Designing a nanobody against the enamine deaminase RidA

The surface that this nanobody covers on RidA, an enamine deaminase from Actinomycetes, consists of two helices and the loops beside them. It is mostly polar and rich in acidic side chains, with a few hydrophobic ones among them. All structures and binding effects described here are predictions, not measurements, and may be mistaken.

Target sequence: MTAREPIRTSDAPPPAGSYSQAIRHQGLVWLAGQTPRTSDGARLNDSSFEVQARQALQNTEAVAVAAGTSLQHAVSVTVYLRDPEDRTEFDDLWRDFVTVPYPARAIVQSDLPGFDIEISAVCAIPE

Starting nanobody: QVQLVESGGGLVQAGGSLRLSCAASGRTFSVLLMGWFRQAPGKEREFVAVVGFGGRYIDYAHSVKGRFTISRDNAKNTVYLQMNSLKPEDTAVYYCAVLRNWVDPEKNAYWGQGTQVTVSS

Predicted complex (target, then binder):
């Protein structure tokens, strides 16, 4: 039985509570939800949806890379959107981070506190 | 820490071309957002170009659109800037950067040491 390995990188916002940026275990990486915060923790609540989404995706990718993987190797992605009409714009811009085969994905409306998007993912470690 | 090493600068006549390279190393991670900035003597450092990891997000400063092309080779962790139709006003120290933020991108960026580009009239 192998221990769960916490992942930490300064290339993504530090945790804002009692959680790890990611946990690596048995060939999978479980990524914490990422919101539109800069690497030093500043919140982008007043920025456009595109800026917020790109920052959240960048944060997710930075943690995945620190764990030895990337969003290209995601198996499951859940995207929480404050406004469900942003779904089409999200789908367009996220292709800067993934190509086929795409991960399993859910997009869910959520009353996010003051920001437009949060992203949670599970990635596989490439063999 | 991330280490960035620029190369390819030099002296060139107006109308000429140069190709800058920037290799990222130090950590074993792929750099997500890489770009070029430049600083002319007595001026503030200014944005030139940026490319995302997948190569589909690309943006240029207005002054270089159509003349400069940014690209990257993820296998080598290297970003390139092809500079064509160079003008004397392109003379500057060119800095490679790894950007972590989409707002105020120079804040908390990782920077290279810079490479001098001089365009003679």
């Amino acid at each position: 039985m192998t221990a769960r390995e916490p992942i930490r990188t300064s290339d993504a916002p530090p945790p804002a509570g009692s959680y790890s940026q990611a946990i690596r275990h048995q060939g999978l990486v479980w990524l914490a939800g990422q919101t539109p915060r800069t690497s030093d923790g500043a919140r982008l609540n007043d920025s456009s949806f595109e800026v917020q989404a790109r920052q959240a995706l960048q944060n997710t990718e930075a943690v995945a890379v620190a764990a030895g993987t990337s969003l290209q190797h995601a198996v499951s992605v859940t995207v929480y959107l404050r406004d469900p009409e942003d779904r089409t714009e999200f789908d367009d811009l996220w292709r800067d981070f993934v190509t086929v085969p795409y991960p399993a994905r859910a997009i869910v409306q959520s009353d996010l506190p003051g920001f437009d998007i949060e992203i949670s993912a599970v990635c596989a470690i490439p063999e | 820490q991330v280490q960035l090493v620029e190369s390819g600068g030099g002296l060139v006549q107006a109308g000429g071309s140069l190709r800058l390279s920037c290799a990222a190393s130090g950590r074993t991670f792929s750099v997500l957002l890489m770009g070029w900035f430049r600083q002319a003597p007595g001026k503030e450092r200014e944005f030139v170009a940026v490319v995302g990891f997948g190569g589909r997000y690309i943006d240029y400063a207005h002054s270089v659109k159509g003349r400069f092309t940014i690209s990257r080779d993820n296998a080598k962790n290297t970003v390139y800037l092809q500079m064509n139709s160079l003008k004397p006003e392109d003379t500057a120290v060119y800095y490679c950067a790894v950007l972590r933020n989409w707002v105020d991108p120079e804040k908390n960026a990782y920077w290279g040491q810079g490479t001098q580009v001089t365009v003679s009239s």

Residues are numbered sequentially along each chain, not by an antibody scheme. Of the nanobody's three binding loops, CDR3 starts with the broadest contact: its Trp102 lies against target Arg54 and Gln55 and hydrogen bonds to Gln55 and Gln58, while its Lys107 pairs with target Asp40. CDR1 reaches target Asp11, and CDR2 meets target Arg54 and Asp96. This starting design is the first running best.

Changing leucine 32 to alanine in CDR1 leaves the ranking about the same. The leucine only grazes target Gln58 and Ala62, and the alanine has no lasting contact, so the larger side chain appears to add little. The mutation is not kept.

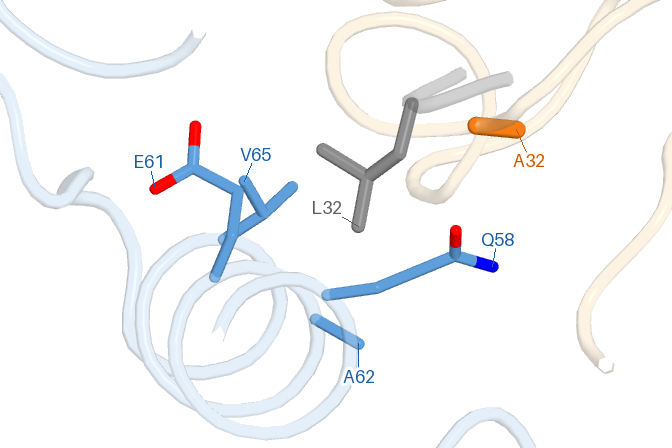
Leucine 32 to alanine, with the old side chain in gray, the new one in orange, and target Gln58, Glu61, Ala62 and Val65 in blue. Dashes in these pictures mark polar contacts in a single prediction; the discussion ignores those that don't recur across predictions.

Pairing leucine 32 to alanine with asparagine 101 to serine gives a large predicted loss. Asn101, in CDR3, rests against target Thr38 and hydrogen bonds to both the backbone and side chain of Ser39. The mutant cannot be placed reliably on the target. Since the alanine alone is neutral, suspicion falls on the serine, which may be too short to make those bonds.

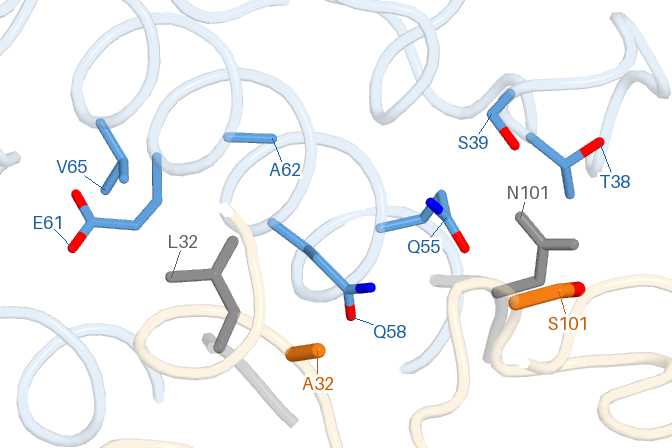
Asparagine 101 to serine and leucine 32 to alanine, with target Thr38, Ser39, Gln58 and Ala62.

A design with tyrosine 57 to arginine and asparagine 108 to aspartate ranks far worse. Tyr57 in CDR2 lies against target Arg54, and Asn108 in CDR3 brushes target Ser39 and Asp40. No dependable structure emerges, but each mutation could bring like charges together, arginine beside Arg54 and aspartate beside Asp40.

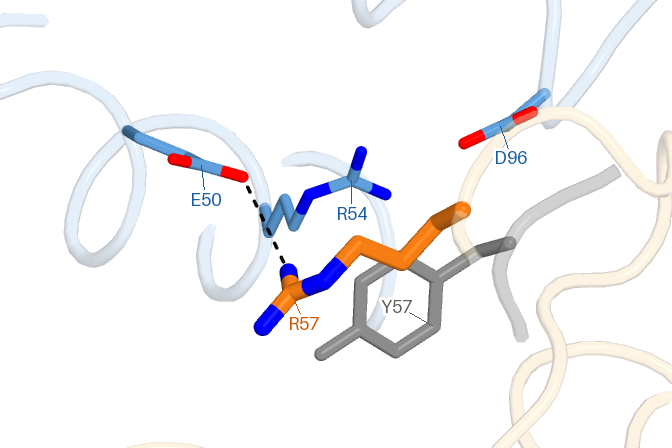
Tyrosine 57 to arginine, with target Glu50, Arg54 and Asp96.

With leucine 32 to glutamate and valine 103 to aspartate, the nanobody is much less likely to bind, by the model. Val103 in CDR3 makes a hydrophobic contact with target Leu44, which a carboxylate would replace poorly. Added negative charge may also be unwelcome on this acidic surface. The mutant's position is uncertain, so both ideas remain inferences.

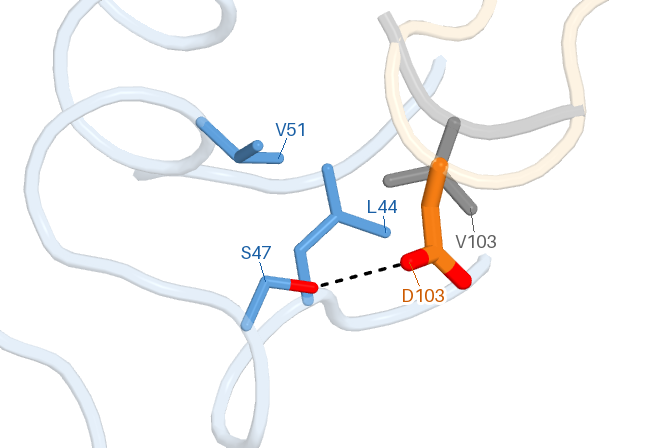
Valine 103 to aspartate, with target Leu44, Ser47 and Val51.

The predicted effect of leucine 32 to valine with asparagine 101 to serine is negative. Again the new contacts cannot be read with confidence. Losing the asparagine's hydrogen bonds to target Ser39 would fit both serine designs so far, although the valine is not tested separately.

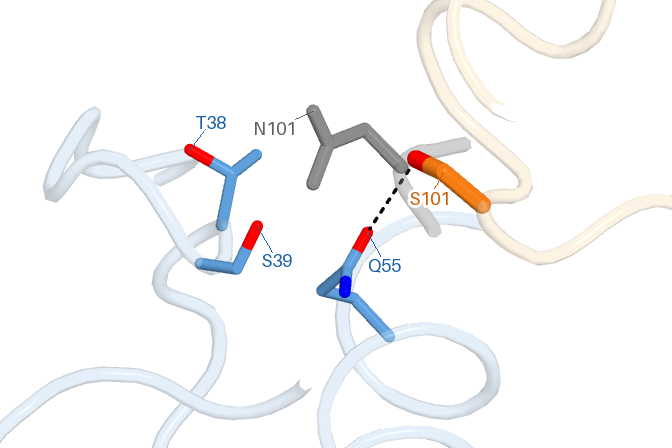
Asparagine 101 to serine, with target Thr38, Ser39 and Gln55.

Leucine 33 to isoleucine together with valine 103 to tyrosine is expected to give a much weaker binder. Leu33 in CDR1 has only a glancing contact with target Gln58, and the mutant has no trustworthy placement. Tyrosine may be too bulky for the spot beside target Leu44, or the differently branched isoleucine may disturb CDR1.

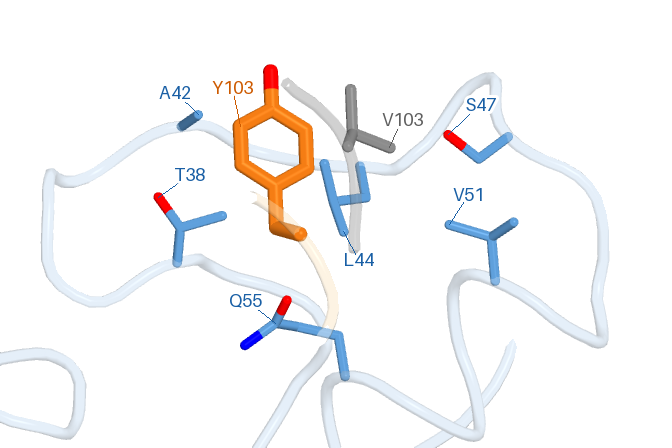
Valine 103 to tyrosine, with target Thr38, Leu44, Val51 and Gln55.

On its own, leucine 33 to asparagine ranks far worse. The leucine's faint contact with target Gln58 does not explain this, and there is no reliable mutant complex to inspect. Perhaps the hydrophobic side chain supports the nanobody's own loops in a way a polar amide cannot.

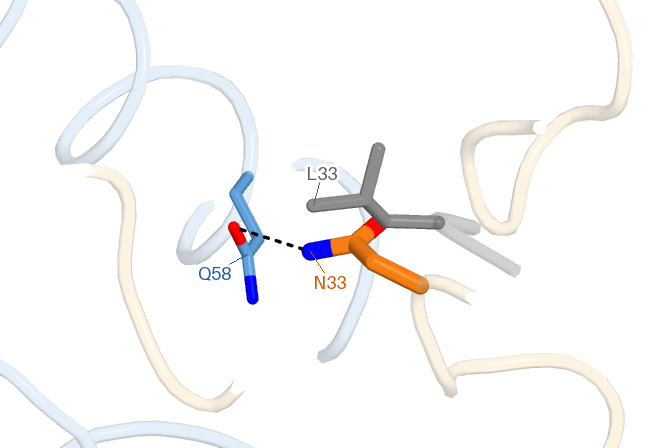
Leucine 33 to asparagine, with target Gln58.

Mutating phenylalanine 53 to alanine in CDR2 brings a predicted gain. The phenylalanine has no persistent target contact, whereas the alanine lightly meets target Phe97. Elsewhere, binder Val31 settles against target Ala62, while binder Tyr110 loses its hydrogen bond to target Asp11. Removing an idle ring may let the loops sit closer to the helices. This design becomes the running best.

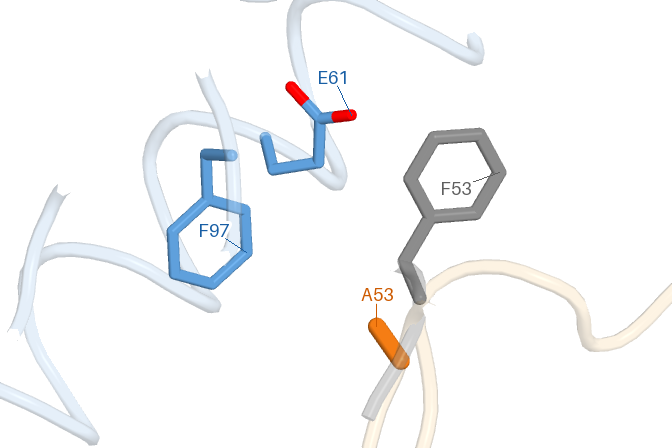
Phenylalanine 53 to alanine, with target Glu61 and Phe97.

Adding arginine 100 to leucine and asparagine 101 to serine makes the design rank worse. In CDR3, Leu100 keeps the backbone hydrogen bonds to target Gln55 and Gln58 and touches Asp11, but lacks the arginine's bond to the backbone of target Ser10. Ser101 bonds to target Gln55 instead of Ser39. Binder Trp102 also loses its bond to target Gln58, and binder Lys107 its salt bridge with target Asp40, which suggests a disturbance along the loop.

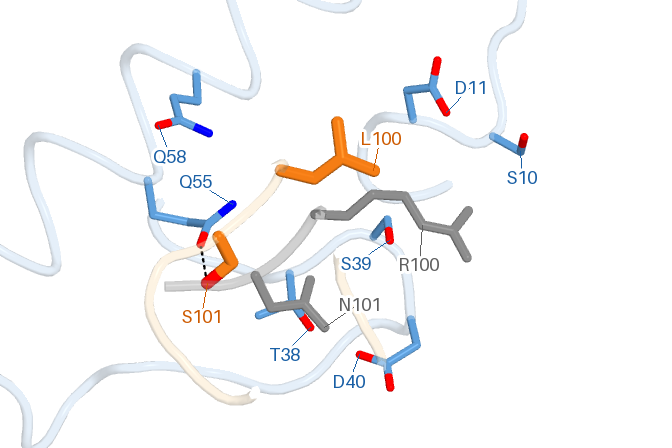
Arginine 100 to leucine and asparagine 101 to serine, with target Ser10, Asp11, Thr38, Ser39 and Gln55.

Valine 31 to tyrosine with arginine 100 to leucine is expected to make a stronger binder. In CDR1, the valine touches target Glu61 and Ala62. The tyrosine keeps both, extends to Val65 and hydrogen bonds to Asp11, as suits a broad ring with a polar tip. Leu100 lies against target Asp11 and Ser39 with its backbone bonds intact. The two contributions cannot be separated, and both mutations join Ala53 in the running best.

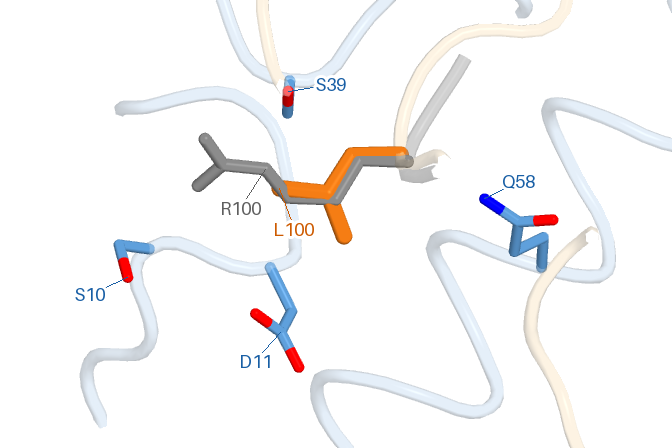
Arginine 100 to leucine, with target Ser10, Asp11, Ser39 and Gln58.

Tyrosine 57 to alanine plus leucine 100 to isoleucine produces a predicted loss. The alanine gives up the ring's contacts with target Glu50 and Arg54. The isoleucine retains only the backbone bond to target Gln58, losing the one to Gln55 and the contacts with Asp11 and Ser39, perhaps because it branches so close to the main chain. Either mutation could be responsible.

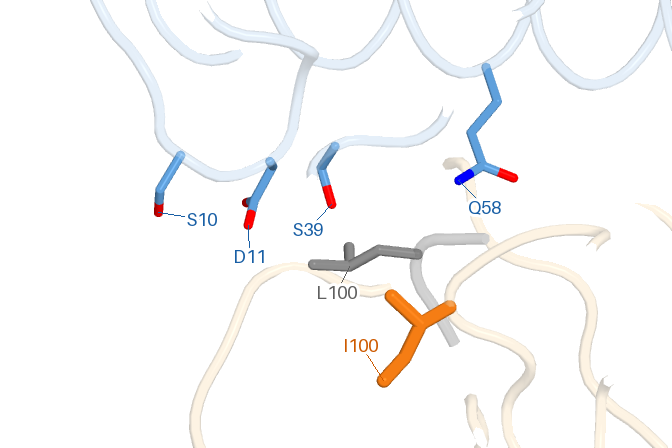
Leucine 100 to isoleucine, with target Ser10, Asp11, Ser39 and Gln58.

For tyrosine 57 to aspartate alone, the predicted effect is strongly negative. The aspartate still touches target Arg54 and even forms a salt bridge with it, but it also sits near target Glu50 and Asp96. Repulsion from these acids, along with loss of the ring, probably outweighs the new pairing. A charge has to suit its whole neighborhood.

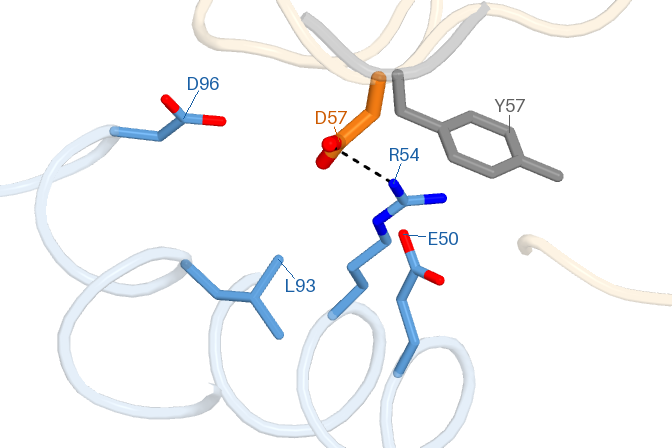
Tyrosine 57 to aspartate, with target Glu50, Arg54, Leu93 and Asp96.

Changing valine 103 to leucine makes the nanobody more likely to bind, by the model. The leucine keeps the contact with target Leu44 and also reaches Thr38, while in CDR2 the backbone of Gly54 gains a hydrogen bond to that of target Asp96. A slightly longer aliphatic side chain seems to fill the site better. Leu103 is carried forward.

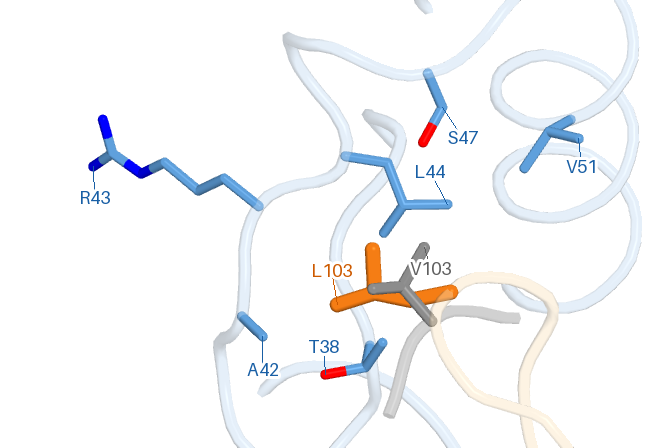
Valine 103 to leucine, with target Thr38, Leu44, Ser47 and Val51.

A design combining leucine 32 to alanine with tyrosine 110 to asparagine ranks better. Leu32 by now rests against target Gln58, which the alanine only skims, and position 110 in CDR3 has no stable target contact before or after. These local contacts do not explain the gain. CDR1 does rearrange: its Arg27 leaves target Asp11 to lie against Val65 and bond to that residue's backbone, and its Thr28 bonds to Asp11. Both mutations enter the running best.

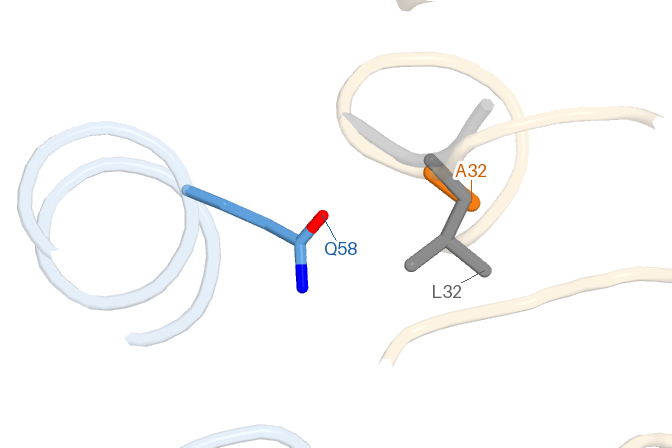
Leucine 32 to alanine, with target Gln58.

Arginine 56 to phenylalanine with leucine 103 to glutamine results in a large predicted loss. Arg56 in CDR2 forms salt bridges with target Asp92 and Asp96. The phenylalanine lies against target Arg95 and Asp96 and bonds to the latter through its backbone, but cannot pair with either acid's charge. Gln103 gains a hydrogen bond to target Ser47 while placing a polar side chain against Leu44. Both changes are plausible costs, and neither is kept.

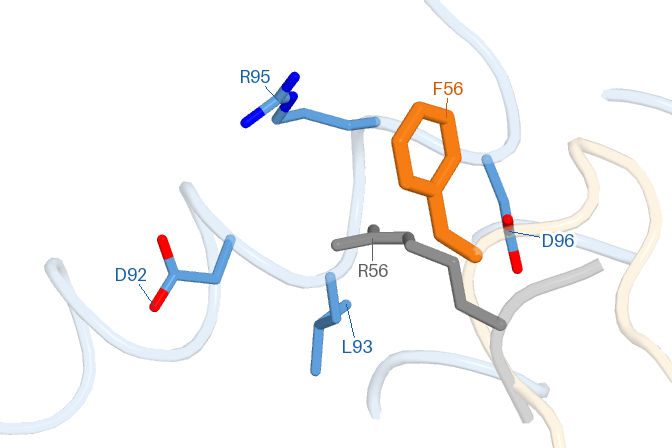
Arginine 56 to phenylalanine, with target Asp92, Leu93, Arg95 and Asp96.

The best design overall carries Tyr31, Ala32, Ala53, Leu100, Leu103 and Asn110. It ranks far better than the start, and its interface is predicted with confidence.

Final nanobody: QVQLVESGGGLVQAGGSLRLSCAASGRTFSYALMGWFRQAPGKEREFVAVVGAGGRYIDYAHSVKGRFTISRDNAKNTVYLQMNSLKPEDTAVYYCAVLLNWLDPEKNANWGQGTQVTVSS

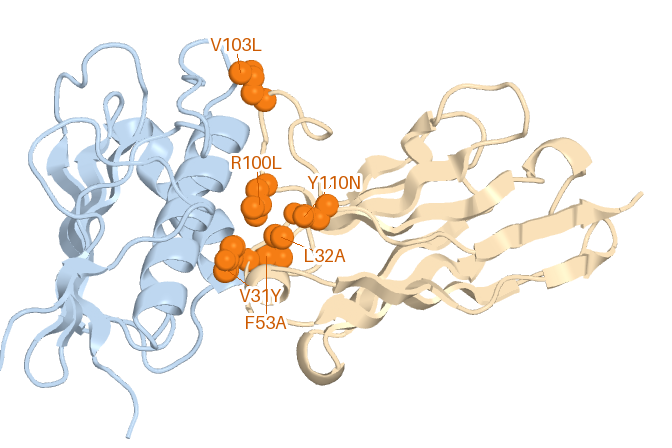
The whole final complex, with the target in pale blue, the nanobody in pale orange and the side chains that differ from the start as orange spheres.

The predictions favor a binder whose CDR3 holds target Gln55 and Gln58 through Trp102 and the backbone of residue 100, with Lys107 paired to target Asp40, although neither Trp102 nor Lys107 is varied here. They favor asparagine at binder position 101, since every design with serine there ranks worse, and a medium aliphatic side chain at 103, against target Leu44. In CDR1 they favor tyrosine at 31, reaching from target Asp11 to Val65, in company with leucine at 100. In CDR2 they favor a small residue at 53, tyrosine at 57 against target Arg54, and probably arginine at 56 beside target Asp92 and Asp96.

The clearest things to avoid are an acid at binder position 57 and asparagine in place of binder Leu33, even though that leucine hardly meets the target. On the weaker evidence of paired mutations, the predictions also disfavor arginine or alanine at 57, isoleucine at 100, and charged, polar or bulky aromatic side chains at 103.